The target is a YhcG N-terminal domain-containing protein from Enterobacterales.

Target sequence: MLSNSIRPQYTIYYLGAKLIQCIREQASSTLDSIDLFDKFRKKTTSKITFVQYMYTLNWLYLLDLIELNENGDIVICF

Starting minibinder sequence: HEKQKRLLRVFFAILKALRENKEVLEMSEEEFRKFAEKKFREEGVYDEAFVKFLVGLHKAIREGSFEKMVEFMQESIIEMQNQ

Predicted starting complex, target first:
Amino acid sequence: MLSNSIRPQYTIYYLGAKLIQCIREQASSTLDSIDLFDKFRKKTTSKITFVQYMYTLNWLYLLDLIELNENGDIVICF
Amino acid sequence: HEKQKRLLRVFFAILKALRENKEVLEMSEEEFRKFAEKKFREEGVYDEAFVKFLVGLHKAIREGSFEKMVEFMQESIIEMQNQ
Repeated sequence: MLSNSIRPQYTIYYLGAKLIQCIREQASSTLDSIDLFDKFRKKTTSKITFVQYMYTLNWLYLLDLIELNENGDIVICF
Repeated sequence: HEKQKRLLRVFFAILKALRENKEVLEMSEEEFRKFAEKKFREEGVYDEAFVKFLVGLHKAIREGSFEKMVEFMQESIIEMQNQ
């Protein structure tokens, strides 16, 4: 369980899981990065910054779950 | 939104280089820091925190520990919370 000093909505596991859920709700295998950010903020209901979102995307990339194509769009690999 | 998209592209370009280019992965900490700084400055999105993040990630990947990489990512997100 997460400690009281670390809010659960800011852990990489929580943010990663919510971003995956957000991605799975989309009808496309390629997503605009800004549109996804907007949907991610709505799903988490916190003041998630773009940098936190970017770090969460980096995490998913390192896990081979997404890529970024030449156009800067998010490509789903799962 | 253009600045955000540039930032995202630069981050992913550096991550891709770390992952796919052994020369980048084998850089010393100082060499990698300069590499990352140059990439961010070329696109006008330099921030010391971004470089610090990537230097830490470079070290975690070189050490070959998934647990350390997870710890580094969690610490980076927590630091953003405290700002």

All structures and effects on binding described here are computed predictions, not measurements.

Q: What does Phe50Val, in helix 4 of the binder, do to the starting design?

A: It is predicted to strengthen binding, and this mutant becomes the parent sequence. Phenylalanine touches target Val51, while valine reaches both Val51 and Met54, although binder Leu57 loses contact with target Leu62. The smaller side chain may let the helices fit together better.

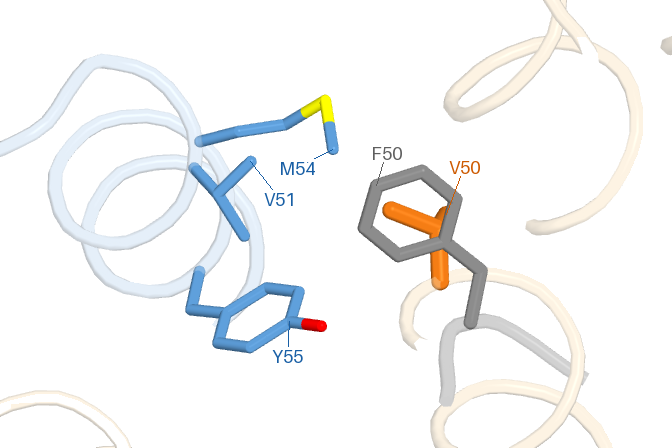
Phe50Val, with the old side chain in gray, the new one in orange, and target Val51, Met54 and Tyr55 in blue. The close-ups each come from a single predicted structure, whose polar contacts are dashed; only those that persist from model to model count as bonds in the text.

Q: How does reversing a charge in a binder loop, with Asp47Arg, affect binding?

A: The predicted effect is neutral, so the parent sequence stays. Neither side chain makes lasting contact with the target, which probably explains why the charge matters little.

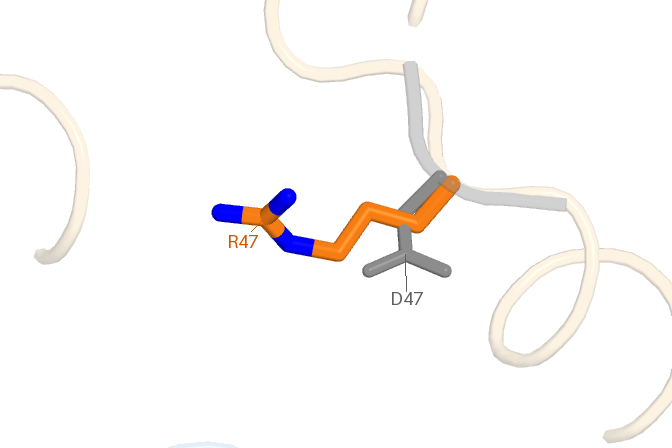
Asp47Arg, with no target residue close enough to be drawn.

Q: How does Leu15Phe, in binder helix 1, compare with the parent sequence?

A: The calculation rates them alike, and leucine is kept. Both side chains lie against target Asn58 and Tyr61. The ring also reaches target Leu62, as binder Arg19 and Met73 now do, but the added contact brings no evident benefit.

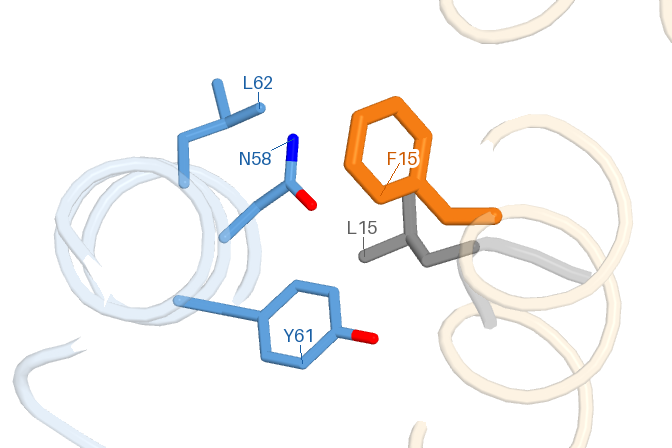
Leu15Phe beside target Asn58, Tyr61 and Leu62.

Q: What happens when Gln81Glu places an acid in binder helix 5?

A: Predicted binding is essentially unchanged, and the mutation is dropped. Glutamate stays against target Tyr10 and exchanges a hydrogen bond to target Gln52 for a salt bridge with target Arg7. The gain and loss may cancel.

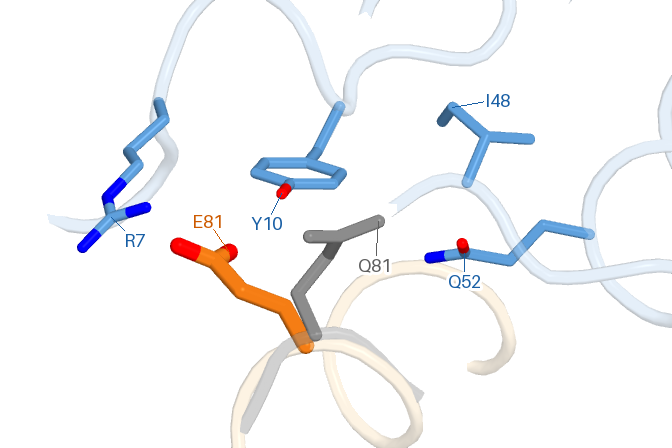
Gln81Glu with target Arg7, Tyr10, Ile48 and Gln52.

Q: Leu7Gln makes a position in binder helix 1 polar. What follows?

A: The calculation is indifferent, so leucine remains. Glutamine meets target Met54 just as leucine does, perhaps using the nonpolar stem of its side chain.

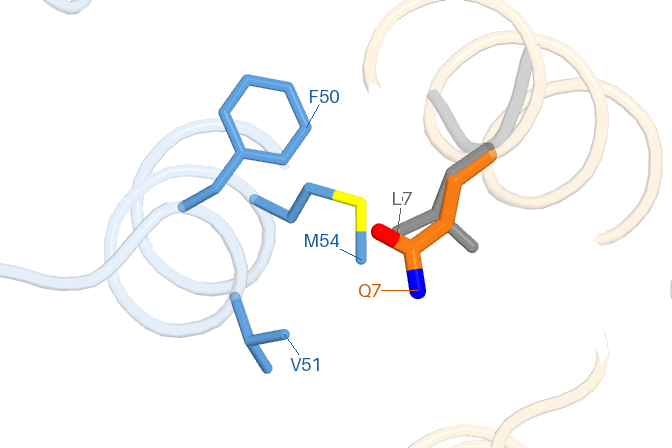
Leu7Gln near target Phe50, Val51 and Met54.

Q: What is the effect of removing a charge from binder helix 1 with Arg9Ile?

A: No real change is predicted, and the parent sequence stands. Either residue rests against Gly72 in a target loop, suggesting that this contact needs no charge. Binder Lys5 loses its contact with target Ile34 at no apparent cost.

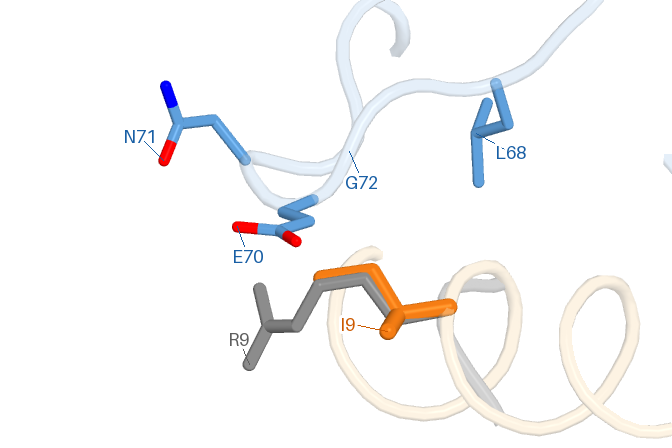
Arg9Ile with target Leu68, Glu70, Asn71 and Gly72.

Q: How does Arg19Ile, farther along the same helix, fare?

A: It is neither favored nor disfavored by the calculation, and is set aside. Arginine lies against target Tyr61, hydrogen-bonds to its backbone and forms a salt bridge with target Asp64. Isoleucine trades all this for a nonpolar contact with target Leu62, which may compensate.

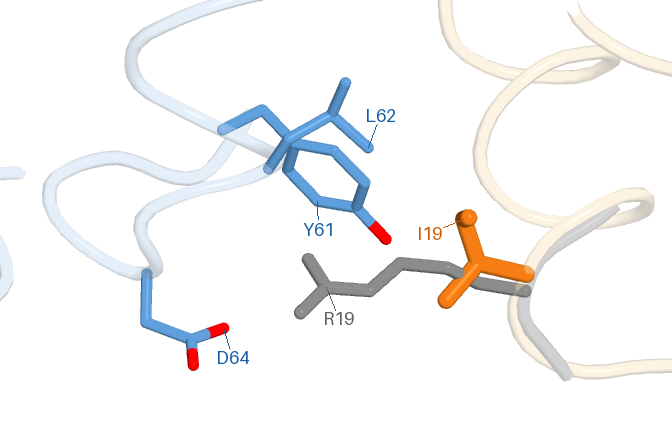
Arg19Ile beside target Tyr61, Leu62 and Asp64.

Q: What does Gln74Val do in binder helix 5?

A: It leaves predicted binding about level, so glutamine stays. Glutamine touches target Thr11 and hydrogen-bonds to the backbone of target Ile12. Valine's side chain cannot make that bond and instead meets target Pro8 and Gln9, while binder Ile77 picks up Thr11, possibly offsetting the loss.

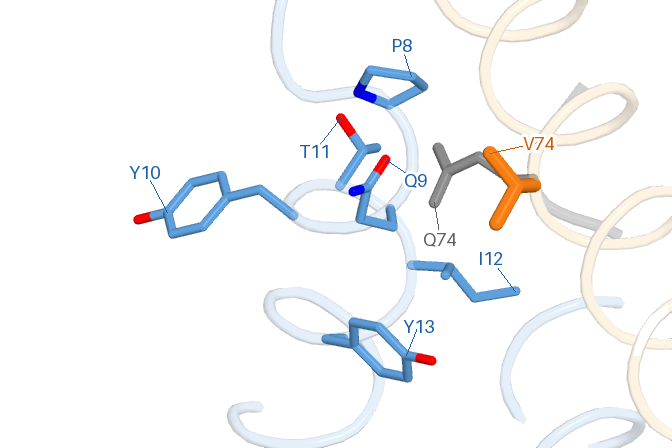
Gln74Val along the target stretch from Pro8 to Tyr13.

Q: What if Leu15Asn puts a small amide in binder helix 1?

A: The predicted effect is neutral, and leucine is retained. Asparagine keeps the contact with target Tyr61 and hydrogen-bonds to target Asn58, which leucine only touches. That bond may repay the cost of moving a polar group out of water.

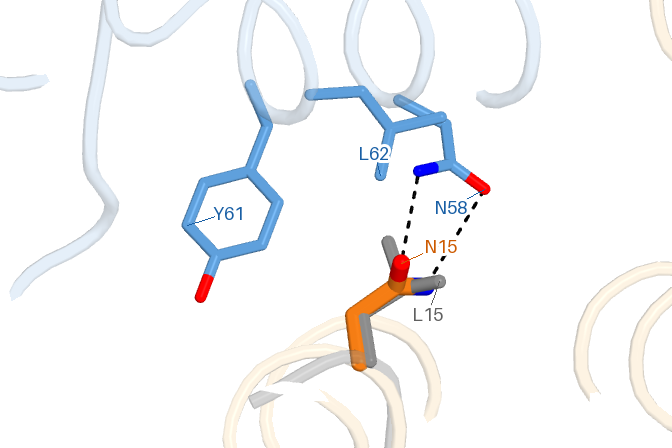
Leu15Asn with target Asn58, Tyr61 and Leu62.

Q: How does the nonpolar replacement Gln81Ile, in binder helix 5, perform?

A: It roughly matches the parent sequence in the calculation and is not adopted. Contact with target Tyr10 survives, but the hydrogen bond to target Gln52 goes, and binder Ile77 leaves target Tyr55. The bond therefore seems dispensable.

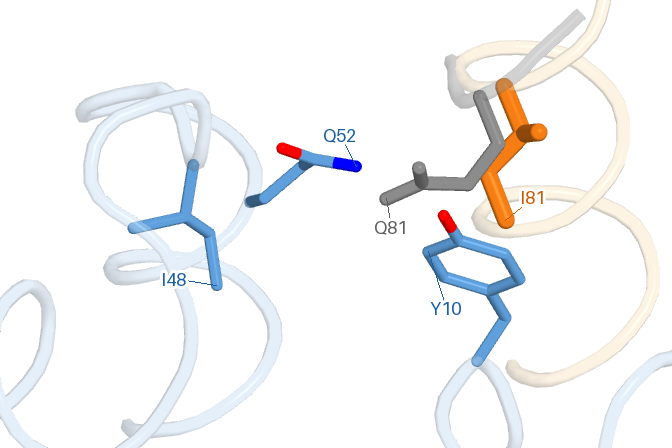
Gln81Ile near target Tyr10, Ile48 and Gln52.

Q: Met80Ala shortens a side chain in binder helix 5. What is the result?

A: The predicted effect is positive, and Phe50Val/Met80Ala becomes the parent sequence. Methionine touches target Val51 and Gln52, whereas alanine touches these and Tyr55. The backbone of binder Ile77 also gains a hydrogen bond to Gln52, and binder Ile78 meets target Tyr10. Removing bulk plausibly lets the helix settle closer to the target.

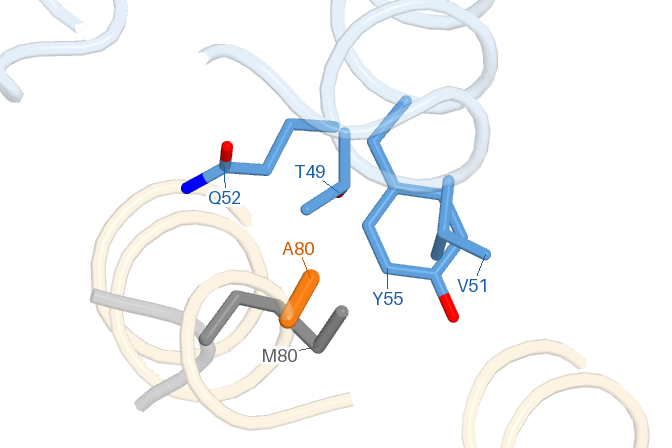
Met80Ala with target Thr49, Val51, Gln52 and Tyr55.

Q: What does an aromatic ring in binder helix 1, from Arg19Phe, do to this parent sequence?

A: Modelled binding hardly moves, so arginine stays. Phenylalanine gives up the interactions with target Tyr61 and Asp64 for contact with target Leu62. Binder Met69 and Met73 also reach Leu62 and binder Lys16 meets Tyr61, so new packing may balance the lost polar bonds.

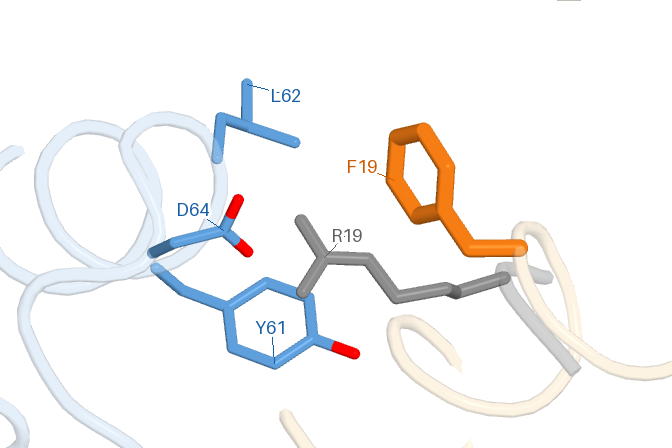
Arg19Phe beside target Tyr61, Leu62 and Asp64.

Q: How does the design respond to Ala80Thr in binder helix 5?

A: This mutant is disfavored by the calculation, and alanine is kept. Threonine hydrogen-bonds to target Gln52 and still touches Tyr55, but loses Val51. Along the helix, binder Val70 and Met73 lose target Tyr13 and Ile12 respectively, and binder Gln74 loses a hydrogen bond to the backbone of target Tyr10. Despite new contacts elsewhere, threonine, like methionine, seems too bulky here, and its branching also suits a helix less well.

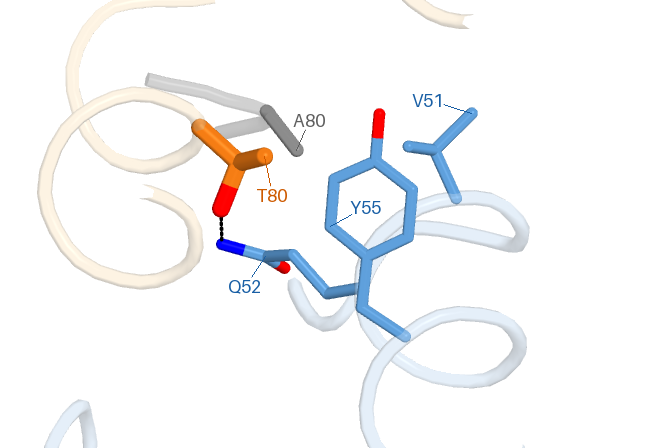
Ala80Thr with target Val51, Gln52 and Tyr55.

Q: What comes of Ile77Asp, which adds a charge to binder helix 5?

A: It is predicted to weaken binding and is discarded. Isoleucine nestles against target Ile12 and Leu15, with its backbone hydrogen-bonded to target Gln52, while aspartate only grazes these residues. Binder Ile78 and Ala80 also lose target Tyr10 and Val51 respectively. A short, charged side chain is probably a poor match for this hydrophobic patch.

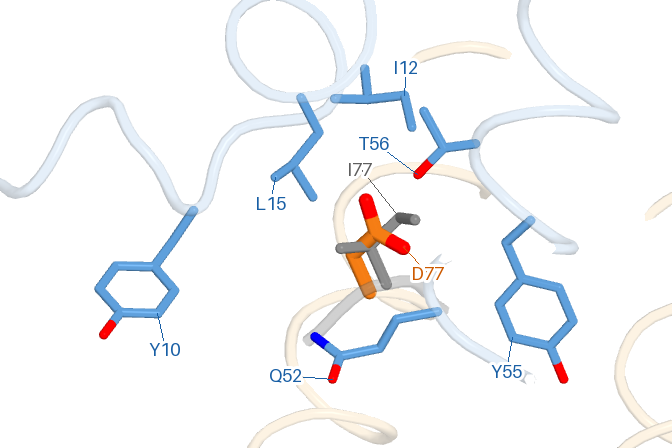
Ile77Asp among target Tyr10, Ile12, Leu15, Gln52 and Tyr55.

Q: Arg19Lys exchanges one basic residue for another in binder helix 1. How does it compare?

A: The calculation shows no preference, and the parent sequence holds. Lysine preserves the contact with target Tyr61 and the salt bridge with target Asp64. It lacks arginine's hydrogen bond to the Tyr61 backbone, which appears to contribute little.

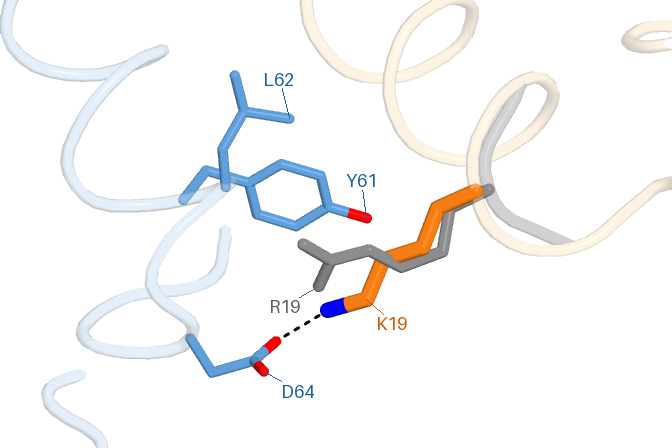
Arg19Lys near target Tyr61, Leu62 and Asp64.

Q: What is the consequence of Leu7Val in binder helix 1?

A: Predicted binding is much the same, so leucine remains. Leucine spans target Phe50 and Met54, while the shorter valine reaches only Met54. Binder Leu8 also loses target Leu57 and Leu68. The contacts do not explain why these losses are tolerated.

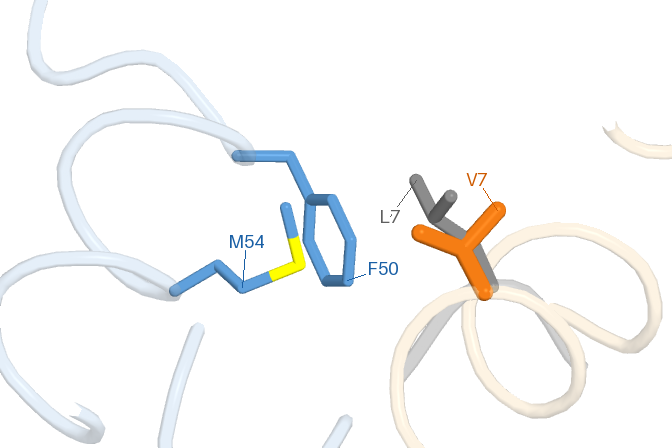
Leu7Val beside target Phe50 and Met54.

Q: How does Gln4Glu, near the start of binder helix 1, turn out?

A: Its predicted effect is negligible, and it is not carried forward. The amide and the acid are similar in shape and both lean on target Phe50, so shape may matter more than charge here.

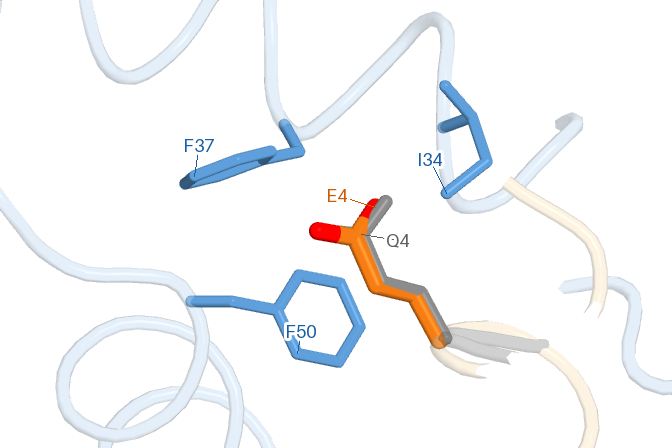
Gln4Glu with target Ile34, Phe37 and Phe50.

Q: What does Leu18Val change in binder helix 1?

A: It makes no appreciable difference to computed binding, and the parent sequence is retained. Neither residue consistently touches the target. Binder Arg9 and Phe12 gain contacts with target Asn71 and Asn58 respectively, without evident benefit.

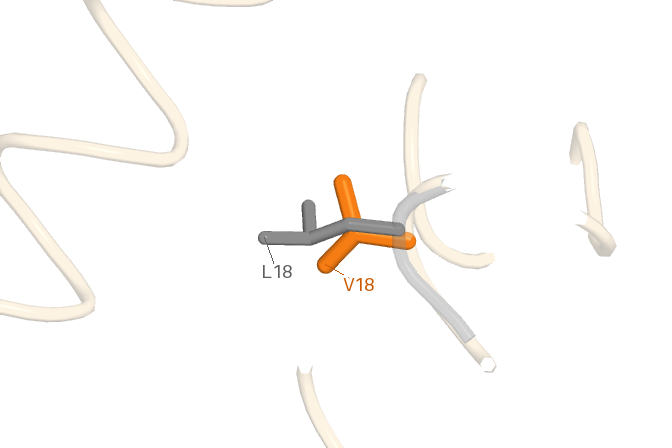
Leu18Val, with no target residue near enough to show.

The best design overall is Phe50Val/Met80Ala, which is predicted to bind far better than the starting sequence.

Final sequence: HEKQKRLLRVFFAILKALRENKEVLEMSEEEFRKFAEKKFREEGVYDEAVVKFLVGLHKAIREGSFEKMVEFMQESIIEAQNQ

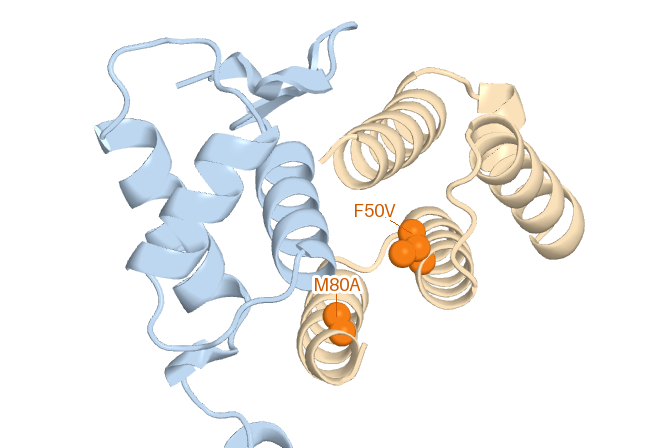
The final complex, with the target in pale blue, the binder in pale orange, and binder Val50 and Ala80 as orange spheres.

Against this target, the predictions favor a largely hydrophobic face built from binder helices 1 and 5. In helix 1, Leu8, Phe11 and Phe12 cover the target surface around Met54, Tyr55, Leu57 and Tyr61. In helix 5, Phe66, Val70 and Met73 gather around target Trp59. These roles rest on the modelled contacts alone, since none of those binder residues is mutated here.

The clearest preferences are for a compact valine over phenylalanine at binder position 50, beside target Met54, for hydrophobic isoleucine at 77, against target Ile12 and Leu15, and for small alanine at 80, against target Val51, Gln52 and Tyr55. Binder positions 4, 7, 9, 15, 19, 74 and 81 touch the target but tolerate the replacements tried. The predictions argue against aspartate at 77, extra bulk at 50 or 80, and accepting a new hydrogen bond at the expense of close packing.